The target is the sulfurtransferase complex subunit TusD from Buchnera aphidicola, and the binder is a nanobody.

Target sequence: MKFTIIVSSGIEKQGLISAYLFSYHLLKLKHKLIGVFFYSEGVLNSNSMILKKEKKLDVICKWEFLSNKFHFPLHICSNAGLRKGILSNVDAGILGFQEGNLRNSFQYSGLSEWFALVSKCDRMIHF
Starting nanobody: QVQLQESGGGLVQAGGSLRLSCAASGRTFSIKTMGWFRQAPGKEREFVAAVSRDDGSTYYADSVKGRFTISRDNAKNTVFLQMNSLKPEDTAVYYCAGAYGRGYTSDPDYYFYWGKGTQVTVSS

Backbone model:
């Protein structure tokens, strides 16, 4: 079964952790996760400049490891990202900053990528 | 939306070479991996090769390693498959495919965009 996971929960919220655990277990059960889409407050999870006191408590690092191992994309809604101060290196350069704060493993995405996920997945779960 | 168009297929004798091209148009900036699959009549679509945008890493099915070379021209959003030492077993329709993920996968379910295919026929 092909899954898409949608995350609107911001940093330090249970929705982010629940989405990760659900994704981990569906992959262990040999289902396919074809993408994770972060929007609304969820885009804040892609901020590379958030300090973590303990690396083992960093759920985003766990997401990145899982994404790399199972080859699924981590999408963020580009409009929501820009409104909430999440900049790619390209956008940061245009605005006069030395570098952006979008974590390398995440990619800007919009309606085109959203519709591709919707049309391809069997189940879509929102956290 | 992304559209993929293959070209360069045709008829060639065993031992010969062909170069396939795949041009991507539309909203291509979000495509992080492009690859080639092939399908012979009555068989399932099988992975041939892929190239990653991140570091240019290339990946090949065992059956084509050493004979096929995948490359990408990022400026033109084009991917090439150089096929050398062709065998009759390489006869198939070759499809270009695009994926959002940065990692390589041989699973066609992770590729979201597909060309219409180009026929490659290798005669003995």
């Amino acid at each position: 079964m092909k899954f898409t996971i949608i995350v609107s929960s911001g940093i330090e919220k249970q929705g982010l952790i629940s989405a990760y655990l659900f994704s981990y277990h569906l992959l262990k059960l040999k289902h396919k996760l074809i993408g994770v889409f972060f929007y609304s407050e969820g885009v804040l999870n892609s901020n590379s400049m958030i300090l973590k006191k303990e690396k083992k408590l960093d759920v985003i690092c766990k997401w990145e490891f899982l994404s790399n191992k199972f080859h699924f994309p981590l999408h963020i809604c580009s409009n929501a990202g820009l409104r909430k101060g999440i900049l790619s290196n390209v956008d940061a350069g245009i605005l006069g900053f030395q570098e952006g704060n979008l974590r390398n493993s995440f990619q800007y995405s919009g309606l085109s990528e959203w519709f591709a996920l919707v049309s391809k997945c069997d189940r879509m779960i929102h956290f | 939306q992304v559209q993929l168009q293959e070209s360069g297929g045709g008829l060639v004798q065993a031992g010969g070479s062909l170069r396939l091209s795949c041009a991507a148009s539309g909203r291509t900036f979000s495509i992080k991996t492009m690859g080639w699959f092939r399908q012979a009549p009555g068989k399932e679509r099988e992975f041939v090769a892929a190239v990653s945008r991140d570091d240019g890493s290339t990946y090949y099915a065992d059956s084509v390693k050493g004979r096929f070379t995948i490359s990408r021209d990022n400026a033109k959003n084009t991917v090439f498959l150089q096929m050398n030492s062709l065998k009759p077993e390489d006869t198939a329709v070759y499809y270009c495919a695009g994926a959002y993920g940065r990692g390589y996968t041989s699973d066609p379910d992770y590729y979201f965009y597909w060309g219409k295919g180009t026929q490659v026929t290798v005669s003995s």

Every structure and binding outcome described here comes from computational prediction, not from measurement; residues are numbered sequentially along each chain.

The first mutant carries two swaps, Ser30 to Arg in CDR1 and Tyr104 to Leu in CDR3. In the starting design, Ser30 hydrogen-bonds to the target's Glu113 and sits against it, while its backbone bonds to the target's Gln107. Tyr104 makes a backbone hydrogen bond to the target's His71. Compared with the running best, which is still the starting design, the pair is predicted to preserve affinity for the target, so neither swap is carried forward. Arg30 keeps the backbone bond, forms a salt bridge with Glu113 and reaches Ser109, whereas Leu104 hardly meets His71. A likely reading is that the new charge pair offsets the weaker contact at 104.

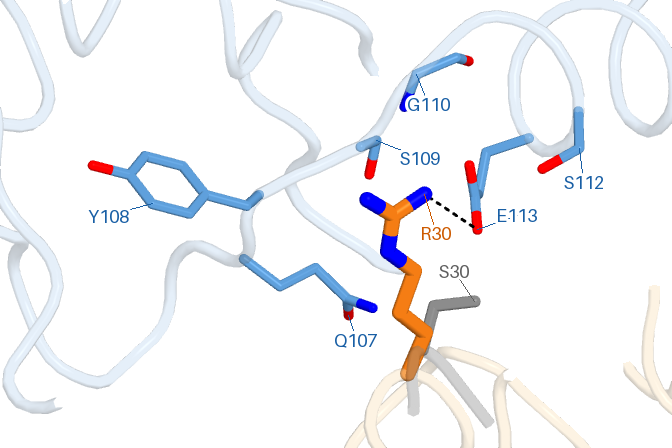
Close-up of Ser30 to Arg near target residues Gln107, Ser109 and Glu113, with the old side chain in gray, the new one in orange and the target in blue. Only one of the repeated predictions is pictured each time, with dashes for its possible hydrogen bonds; a bond that most other predictions lack is treated as absent in the text.

The next mutant, again built on the starting design, has four swaps: Asp54 to Ser and Asp55 to Ser in CDR2, and Gly101 to Ser and Phe112 to Met in CDR3. The two aspartates have no steady contact with the target. Gly101 only grazes the target's Pro73, and Phe112 lies against Ile34, Ala116, Leu117 and Lys120. Taken together, the four swaps appear, in the prediction, to favor binding, and all four are carried forward. Ser101 now hydrogen-bonds to the backbone of His71, and Met112 keeps its contacts except the one with Ile34. Some CDR1 contacts disappear, including the salt bridge from the binder's Arg27 to Glu113. The new Ser101 bond may contribute, but nothing here separates it from the other three swaps.

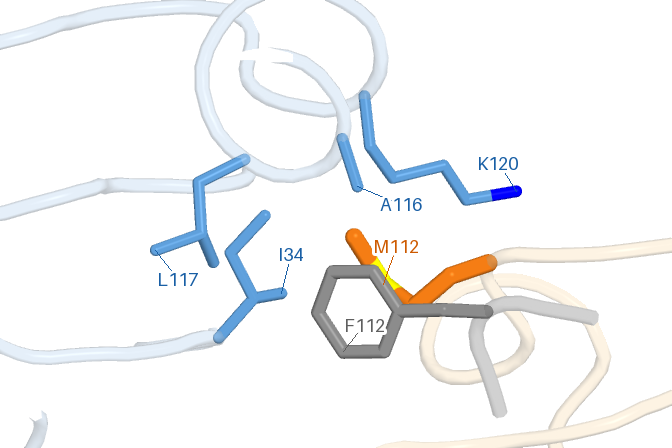
Close-up of Phe112 to Met beside target residues Ile34, Ala116, Leu117 and Lys120.

Two CDR3 swaps come next: Tyr100 to Arg and Asp109 to Gln. In the running best, Tyr100 rests on the target's His75, Glu113, Ala116 and Leu117, and Asp109 forms salt bridges with Lys2 and Lys32. In the double variant, the predicted interaction with the target is greatly weakened, and the running best stands. The model offers no dependable placement for either new residue. One plausible reason is that Gln is neutral and cannot replace the charge pairing of Asp109, though the swap at 100 may matter as much.

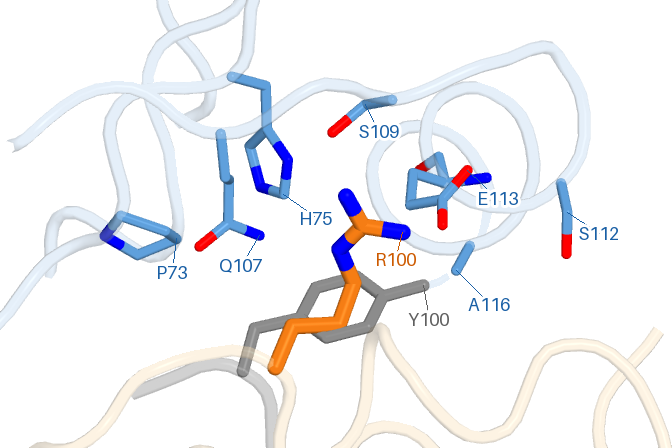
Close-up of Tyr100 to Arg, with the variant laid onto the earlier design's pose, near target residues His75, Glu113 and Ala116.

This mutant combines Arg27 to Asn and Ser30 to Tyr in CDR1 with Ser101 to Thr and Met112 to Ile in CDR3. Before the swaps, Arg27 just brushes the target's Ser112, Ser30 bonds to Glu113, Ser101 bonds to the backbone of His71, and Met112 covers Ala116, Leu117 and Lys120. Compared with the running best, the set is predicted to reduce affinity for the target by a large margin, and it is dropped. The binding pose is too uncertain to read new contacts from, so the contacts do not show which of the four swaps does the damage.

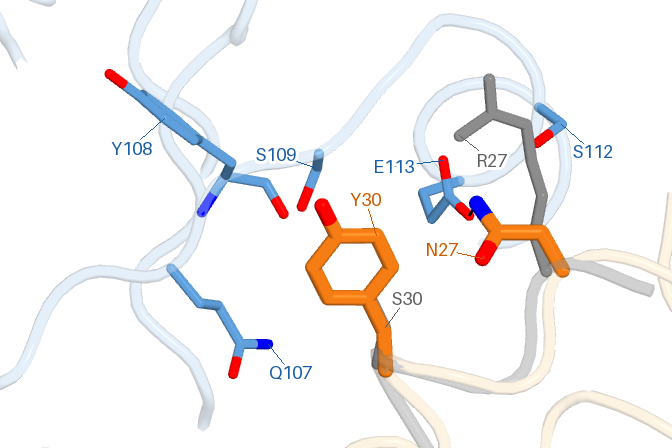
Close-up of Ser30 to Tyr and Arg27 to Asn near target residues Gln107, Ser112 and Glu113.

Tyr110 to Glu and Met112 to Leu are paired next, both in CDR3. Tyr110 lies against the target's Lys32 and Ile34; Met112 covers Ala116, Leu117 and Lys120. Taken as a pair, these swaps appear, in the prediction, to disfavor binding strongly, and the running best is kept. No trustworthy contacts emerge for Glu110 or Leu112. Glu could in principle attract Lys32, but it gives up the aromatic surface that meets Ile34, which may be part of the loss.

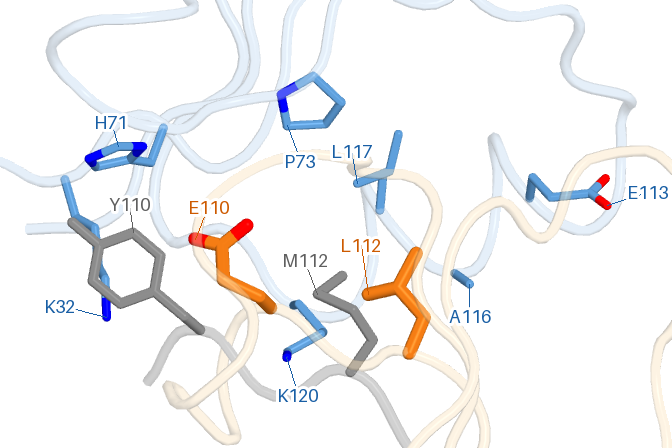
Close-up of Met112 to Leu and Tyr110 to Glu near target residues Lys32, Ala116, Leu117 and Lys120.

Four CDR3 swaps follow: Ser101 to Thr, Gly103 to Lys, Tyr104 to Arg and Tyr113 to Val. Ser101 bonds to the backbone of the target's His71, Tyr104 lies against that same histidine, Gly103 only skims it, and Tyr113 makes slight contact with Ser112 and Ala116. In this variant, the predicted interaction with the target is greatly weakened, and none of the swaps is carried forward. The modelled pose is unreliable. Two added positive charges around His71 may be poorly tolerated, but the four swaps cannot be told apart.

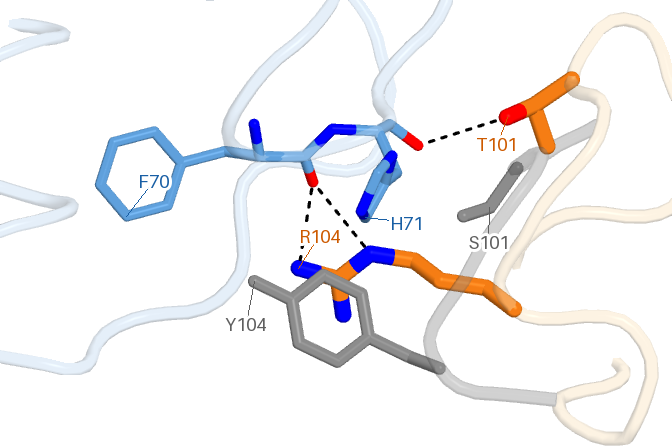
Close-up of Tyr104 to Arg and Ser101 to Thr near target residues Phe70 and His71.

The next mutant returns Ser101 to Gly, the residue of the starting design, and changes Tyr111 to Ala. Ser101 supplies the bond to the backbone of His71, and Tyr111 bonds to the target's Lys120 through its own backbone. Compared with the running best, the pair is predicted to reduce affinity for the target severely, and it is set aside. Neither new residue is placed with confidence. Ala could still offer the same backbone bond, so the loss of a large aromatic side chain may matter through the loop's shape, alongside the lost serine bond.

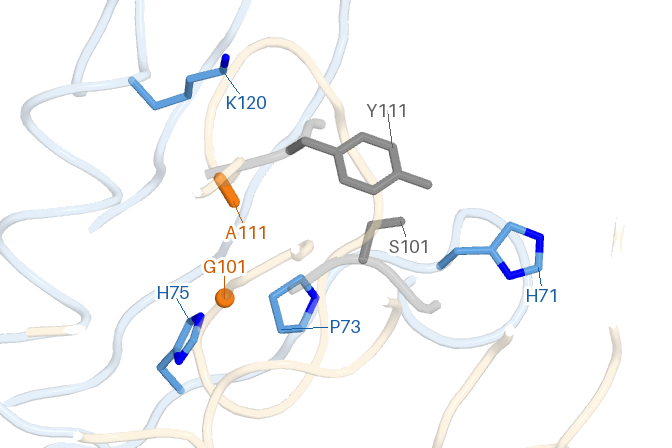
Close-up of Ser101 to Gly and Tyr111 to Ala, with the variant laid onto the earlier design's pose, near target residues His71, Pro73 and Lys120.

Now Tyr100 becomes Phe and Tyr104 becomes Asn. Tyr100 covers the target's His75, Glu113, Ala116 and Leu117, and Tyr104 sits against His71. Taken together, the two swaps appear, in the prediction, to favor binding, and both join the running best. Phe100 keeps all of its predecessor's contacts and adds Pro73. Asn104 still touches His71 and now hydrogen-bonds to the backbone of Phe70 and His71. The salt bridge between Arg27 and Glu113 also returns. A small amide that can bond to exposed backbone is a reasonable explanation at 104, though the swap at 100 is not isolated from it.

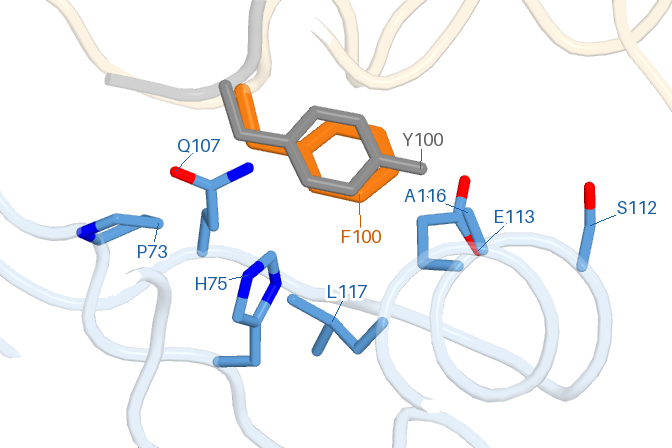
Close-up of Tyr100 to Phe near target residues Pro73, His75, Glu113, Ala116 and Leu117.

Ser101 to Thr and Asn104 to Tyr are tried on the updated design. Ser101 bonds to the backbone of His71; Asn104 bonds to the backbone of Phe70 and His71. In this variant, the predicted interaction with the target is weakened, plainly but not drastically, and the running best stays. Thr101 keeps the bond to His71, while Tyr104 has only a faint contact with that residue. The loss of the asparagine's bonds is the likelier cause.

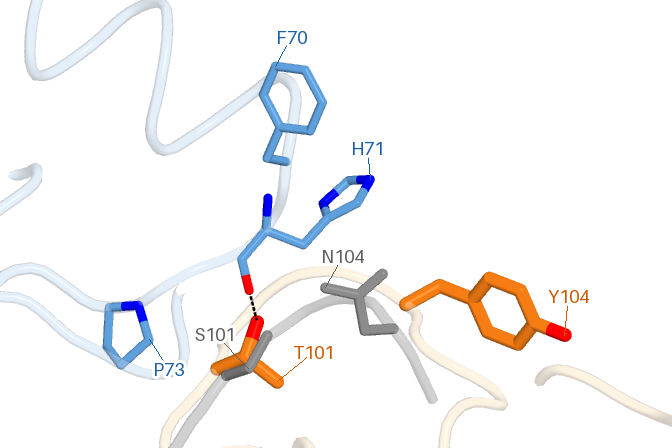
Close-up of Ser101 to Thr and Asn104 to Tyr near target residues Phe70, His71 and Pro73.

Phe100 to His is combined with Tyr113 to Arg. Phe100 covers the target's Pro73, His75, Glu113, Ala116 and Leu117, and Tyr113 rests on Ala116. Compared with the running best, the pair is predicted to reduce affinity for the target sharply, and it is not kept. The model no longer settles on a clear arrangement. Histidine is aromatic but more polar than phenylalanine, which may suit the greasy part of this patch less well; the arginine is an equally open suspect.

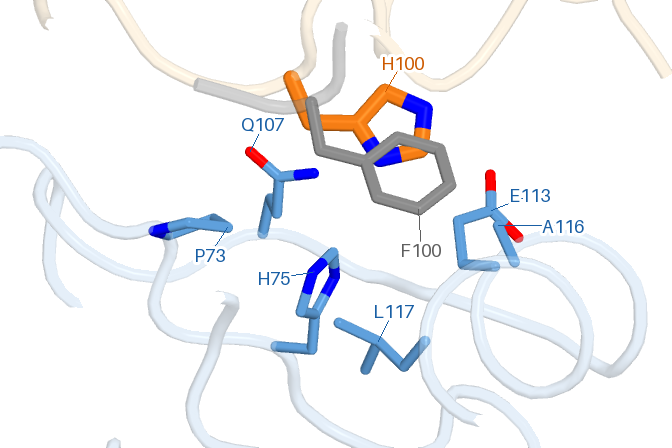
Close-up of Phe100 to His near target residues Pro73, His75, Glu113, Ala116 and Leu117.

Here Ser30 becomes Asn and Ser101 becomes Val. Ser30 bonds to the target's Glu113 and sits against it, and Ser101 bonds to the backbone of His71. Taken together, the swaps appear, in the prediction, to disfavor binding strongly, so both are rejected. Yet the modelled contacts look rich: Asn30 bonds to Gln107, Ser109, Glu113 and the backbone of Tyr108, and Val101 nestles against His71, Phe72 and Pro73. Valine cannot make the serine's side-chain hydrogen bond, but the contacts as a whole do not explain so large a drop.

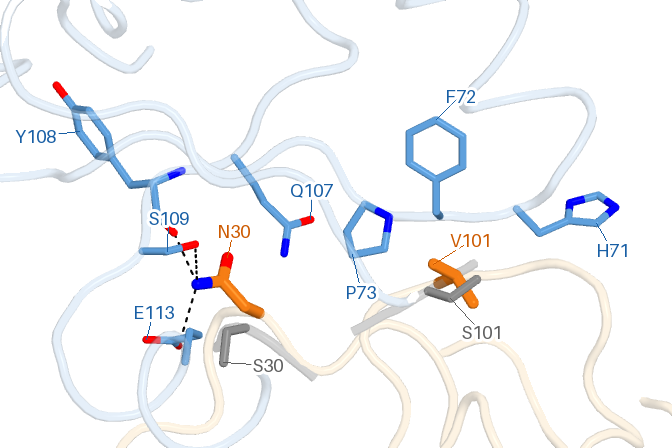
Close-up of Ser30 to Asn and Ser101 to Val near target residues His71, Phe72, Pro73, Gln107 and Glu113.

Ser52 to Ile in CDR2 and Ser106 to Asp in CDR3 are next. Neither serine has a steady contact with the target. In this double variant, the predicted interaction with the target is strengthened, and both swaps are carried forward. Ile52 and Asp106 make no steady contact either, and Asn104 even loses its packing against His71 while keeping its backbone-directed bonds. The contacts do not explain the gain; an indirect effect on the nanobody itself is possible but not shown.

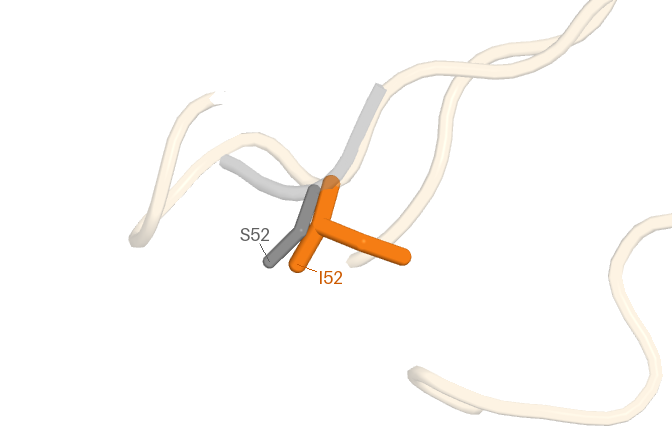
Close-up of Ser52 to Ile, with no target residue close enough to be drawn.

Gly103 to Asn and Tyr113 to Arg are made on this newer design. Gly103 barely reaches His71, and Tyr113 rests on Ala116. Compared with the running best, the pair is predicted to reduce affinity for the target by a wide margin, and it is discarded. Asn103 now lies against His71 and Arg113 bonds to Ser112, but Arg27 loses its salt bridge with Glu113 and Phe100 loses Pro73. The broken salt bridge is unlikely to be the whole story, since the earlier mutant with Ser101 and Met112 lost it too and still improved.

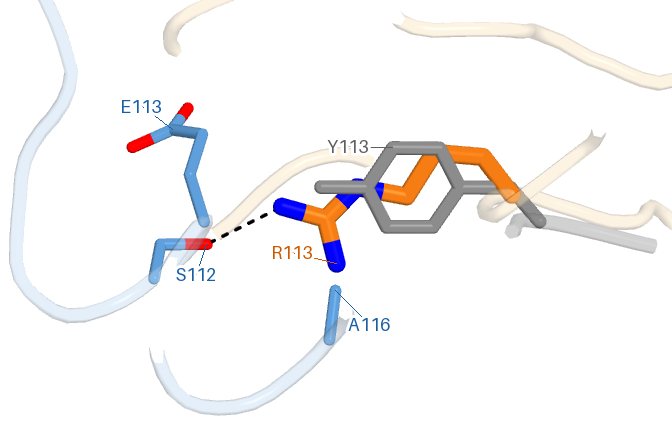
Close-up of Tyr113 to Arg near target residues Ser112, Glu113 and Ala116.

Phe100 to Arg now comes with Asn104 to Lys. Phe100 covers the patch from Pro73 to Leu117, and Asn104 bonds to the backbone of Phe70 and His71. Taken together, these swaps appear, in the prediction, to disfavor binding strongly, and the running best is unchanged. Neither positive side chain finds a convincing position. Arginine could pair with Glu113, but it lacks the aromatic, nonpolar surface that Phe100 offers Ala116 and Leu117, which may outweigh that benefit.

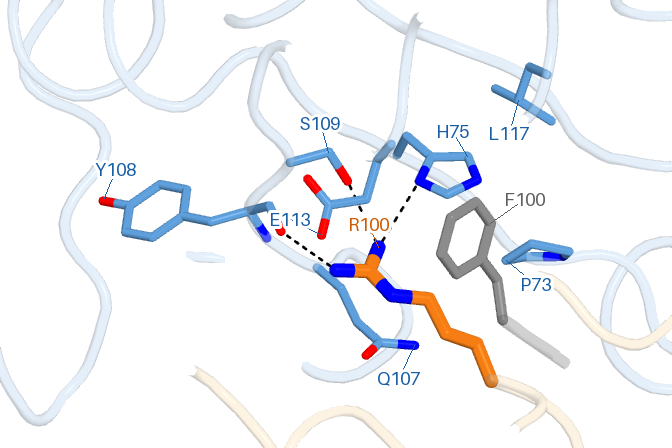
Close-up of Phe100 to Arg near target residues Pro73, His75, Glu113 and Leu117.

Four swaps are combined here: Ser30 to Thr and Lys32 to Arg in CDR1, and Gly103 to Glu and Tyr111 to Gln in CDR3. Ser30 bonds to Glu113, Lys32 lies against Gln107, Gly103 skims His71, and the backbone of Tyr111 bonds to Lys120. In this variant, the predicted interaction with the target is greatly weakened, and nothing is carried forward. The pose is left unresolved. Thr and Arg are conservative replacements, so the larger changes at 103 and 111 draw more suspicion, without proof.

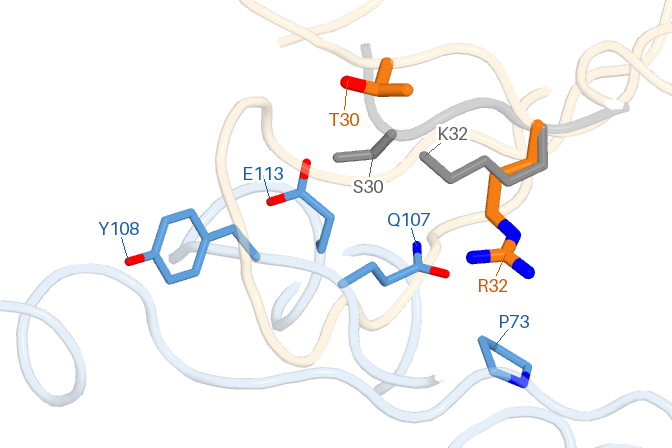
Close-up of Lys32 to Arg and Ser30 to Thr, with the variant laid onto the earlier design's pose, near target residues Gln107, Tyr108 and Glu113.

Phe100 to Ile is joined by Gly103 to Asn. As before, Phe100 spans Pro73, His75, Glu113, Ala116 and Leu117, while Gly103 only grazes His71. Compared with the running best, the pair is predicted to reduce affinity for the target heavily, and it is dropped. No firm contacts can be read for either residue. Isoleucine is nonpolar but has no aromatic ring, which may be what this patch misses, although Asn103 could share the blame.

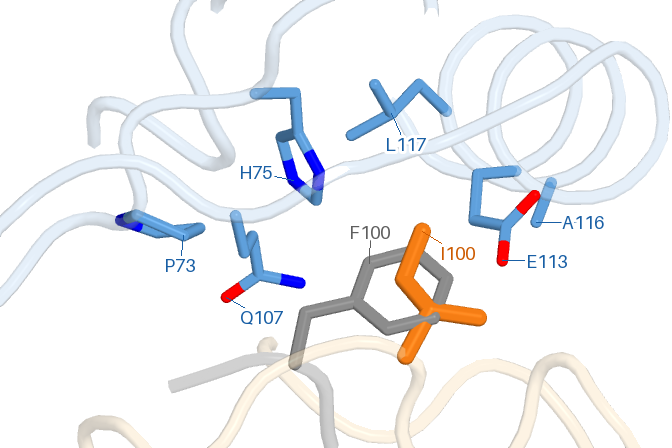
Close-up of Phe100 to Ile near target residues Pro73, His75, Glu113, Ala116 and Leu117.

Lys32 to Tyr in CDR1 is paired with Pro108 to Tyr in CDR3. Lys32 lies against Gln107, and Pro108 bonds to Lys120 through its backbone. Taken as a pair, the swaps appear, in the prediction, to disfavor binding strongly, and neither is adopted. The interface cannot be modelled with assurance. Proline is unusually rigid, so replacing it may loosen the loop that presents this backbone bond.

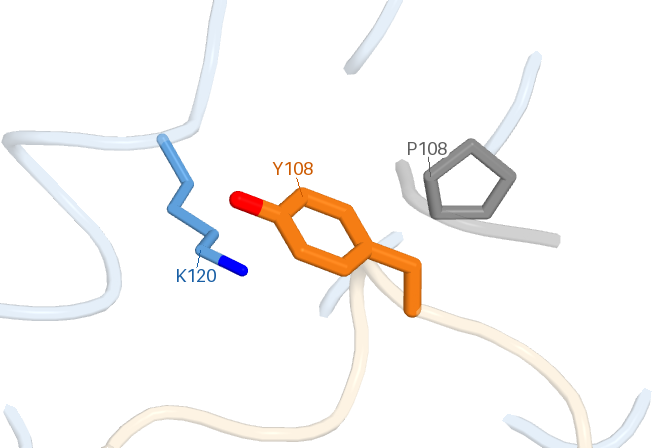
Close-up of Pro108 to Tyr near target residue Lys120.

Ser30 to Gly is combined with Asp109 to Pro. Ser30 bonds to Glu113, and Asp109 forms salt bridges with Lys2 and Lys32. In this double variant, the predicted interaction with the target is greatly weakened, and the running best is retained. Neither replacement settles into a reliable position. Proline has no negative charge to offer the two lysines, a likely contributor, while glycine also removes the side chain that reaches Glu113.

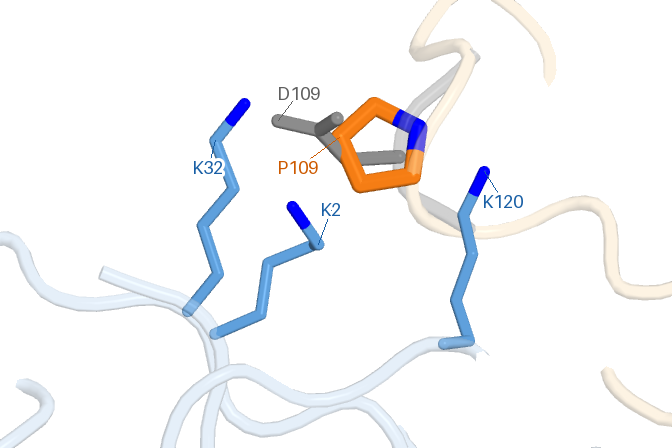
Close-up of Asp109 to Pro, with the variant laid onto the earlier design's pose, near target residues Lys2, Lys32 and Lys120.

The overall best is therefore the design with Ile52, Ser54, Ser55, Phe100, Ser101, Asn104, Asp106 and Met112. It is predicted to bind far better than the starting nanobody, with moderate confidence in its modelled interface.

Final nanobody: QVQLQESGGGLVQAGGSLRLSCAASGRTFSIKTMGWFRQAPGKEREFVAAVIRSSGSTYYADSVKGRFTISRDNAKNTVFLQMNSLKPEDTAVYYCAGAFSRGNTDDPDYYMYWGKGTQVTVSS

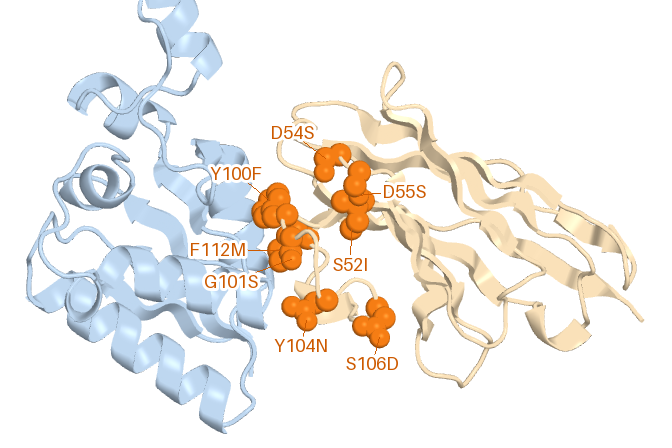
The whole final complex, with the target in pale blue, the binder in pale orange and the side chains that differ from the start as orange spheres.

What this target wants, as far as the predictions go, is a CDR3 that does most of the work, with CDR1 helping at Glu113. Position 100 favors a flat aromatic residue against Pro73, His75, Ala116 and Leu117: Tyr and Phe both serve, while mutants with Arg, His or Ile there all fare much worse, each alongside another swap. Position 104 favors a small, neutral, polar residue such as Asn, which reaches the backbone of Phe70 and His71; Arg and Lys appear only in failing combinations. Ser at 101 adds another bond to His71, and Thr can keep it.

Position 109 favors a negative charge facing Lys2 and Lys32, so Gln and Pro look like poor choices. At 112, Phe and Met both work in the model, whereas Leu and Ile occur only in mutants that lose heavily. It seems wise to keep Tyr at 110, 111 and 113, Pro at 108 and Gly at 103, since every mutant that changes one of them is predicted to be far worse, though none tests the position alone. In CDR1, Arg27 can pair with Glu113, and Ser30 is a safe choice; Arg30 is tolerated in the starting design, but Tyr, Asn, Thr and Gly all sit in failing combinations. Lys32 is likewise best left alone.

Above all, avoid extra positive charge in the middle of CDR3, and do not judge a swap by its contacts alone: the Asn30 and Val101 mutant gains many and is still predicted to bind poorly, while Ile52 and Asp106 touch nothing and come with a gain.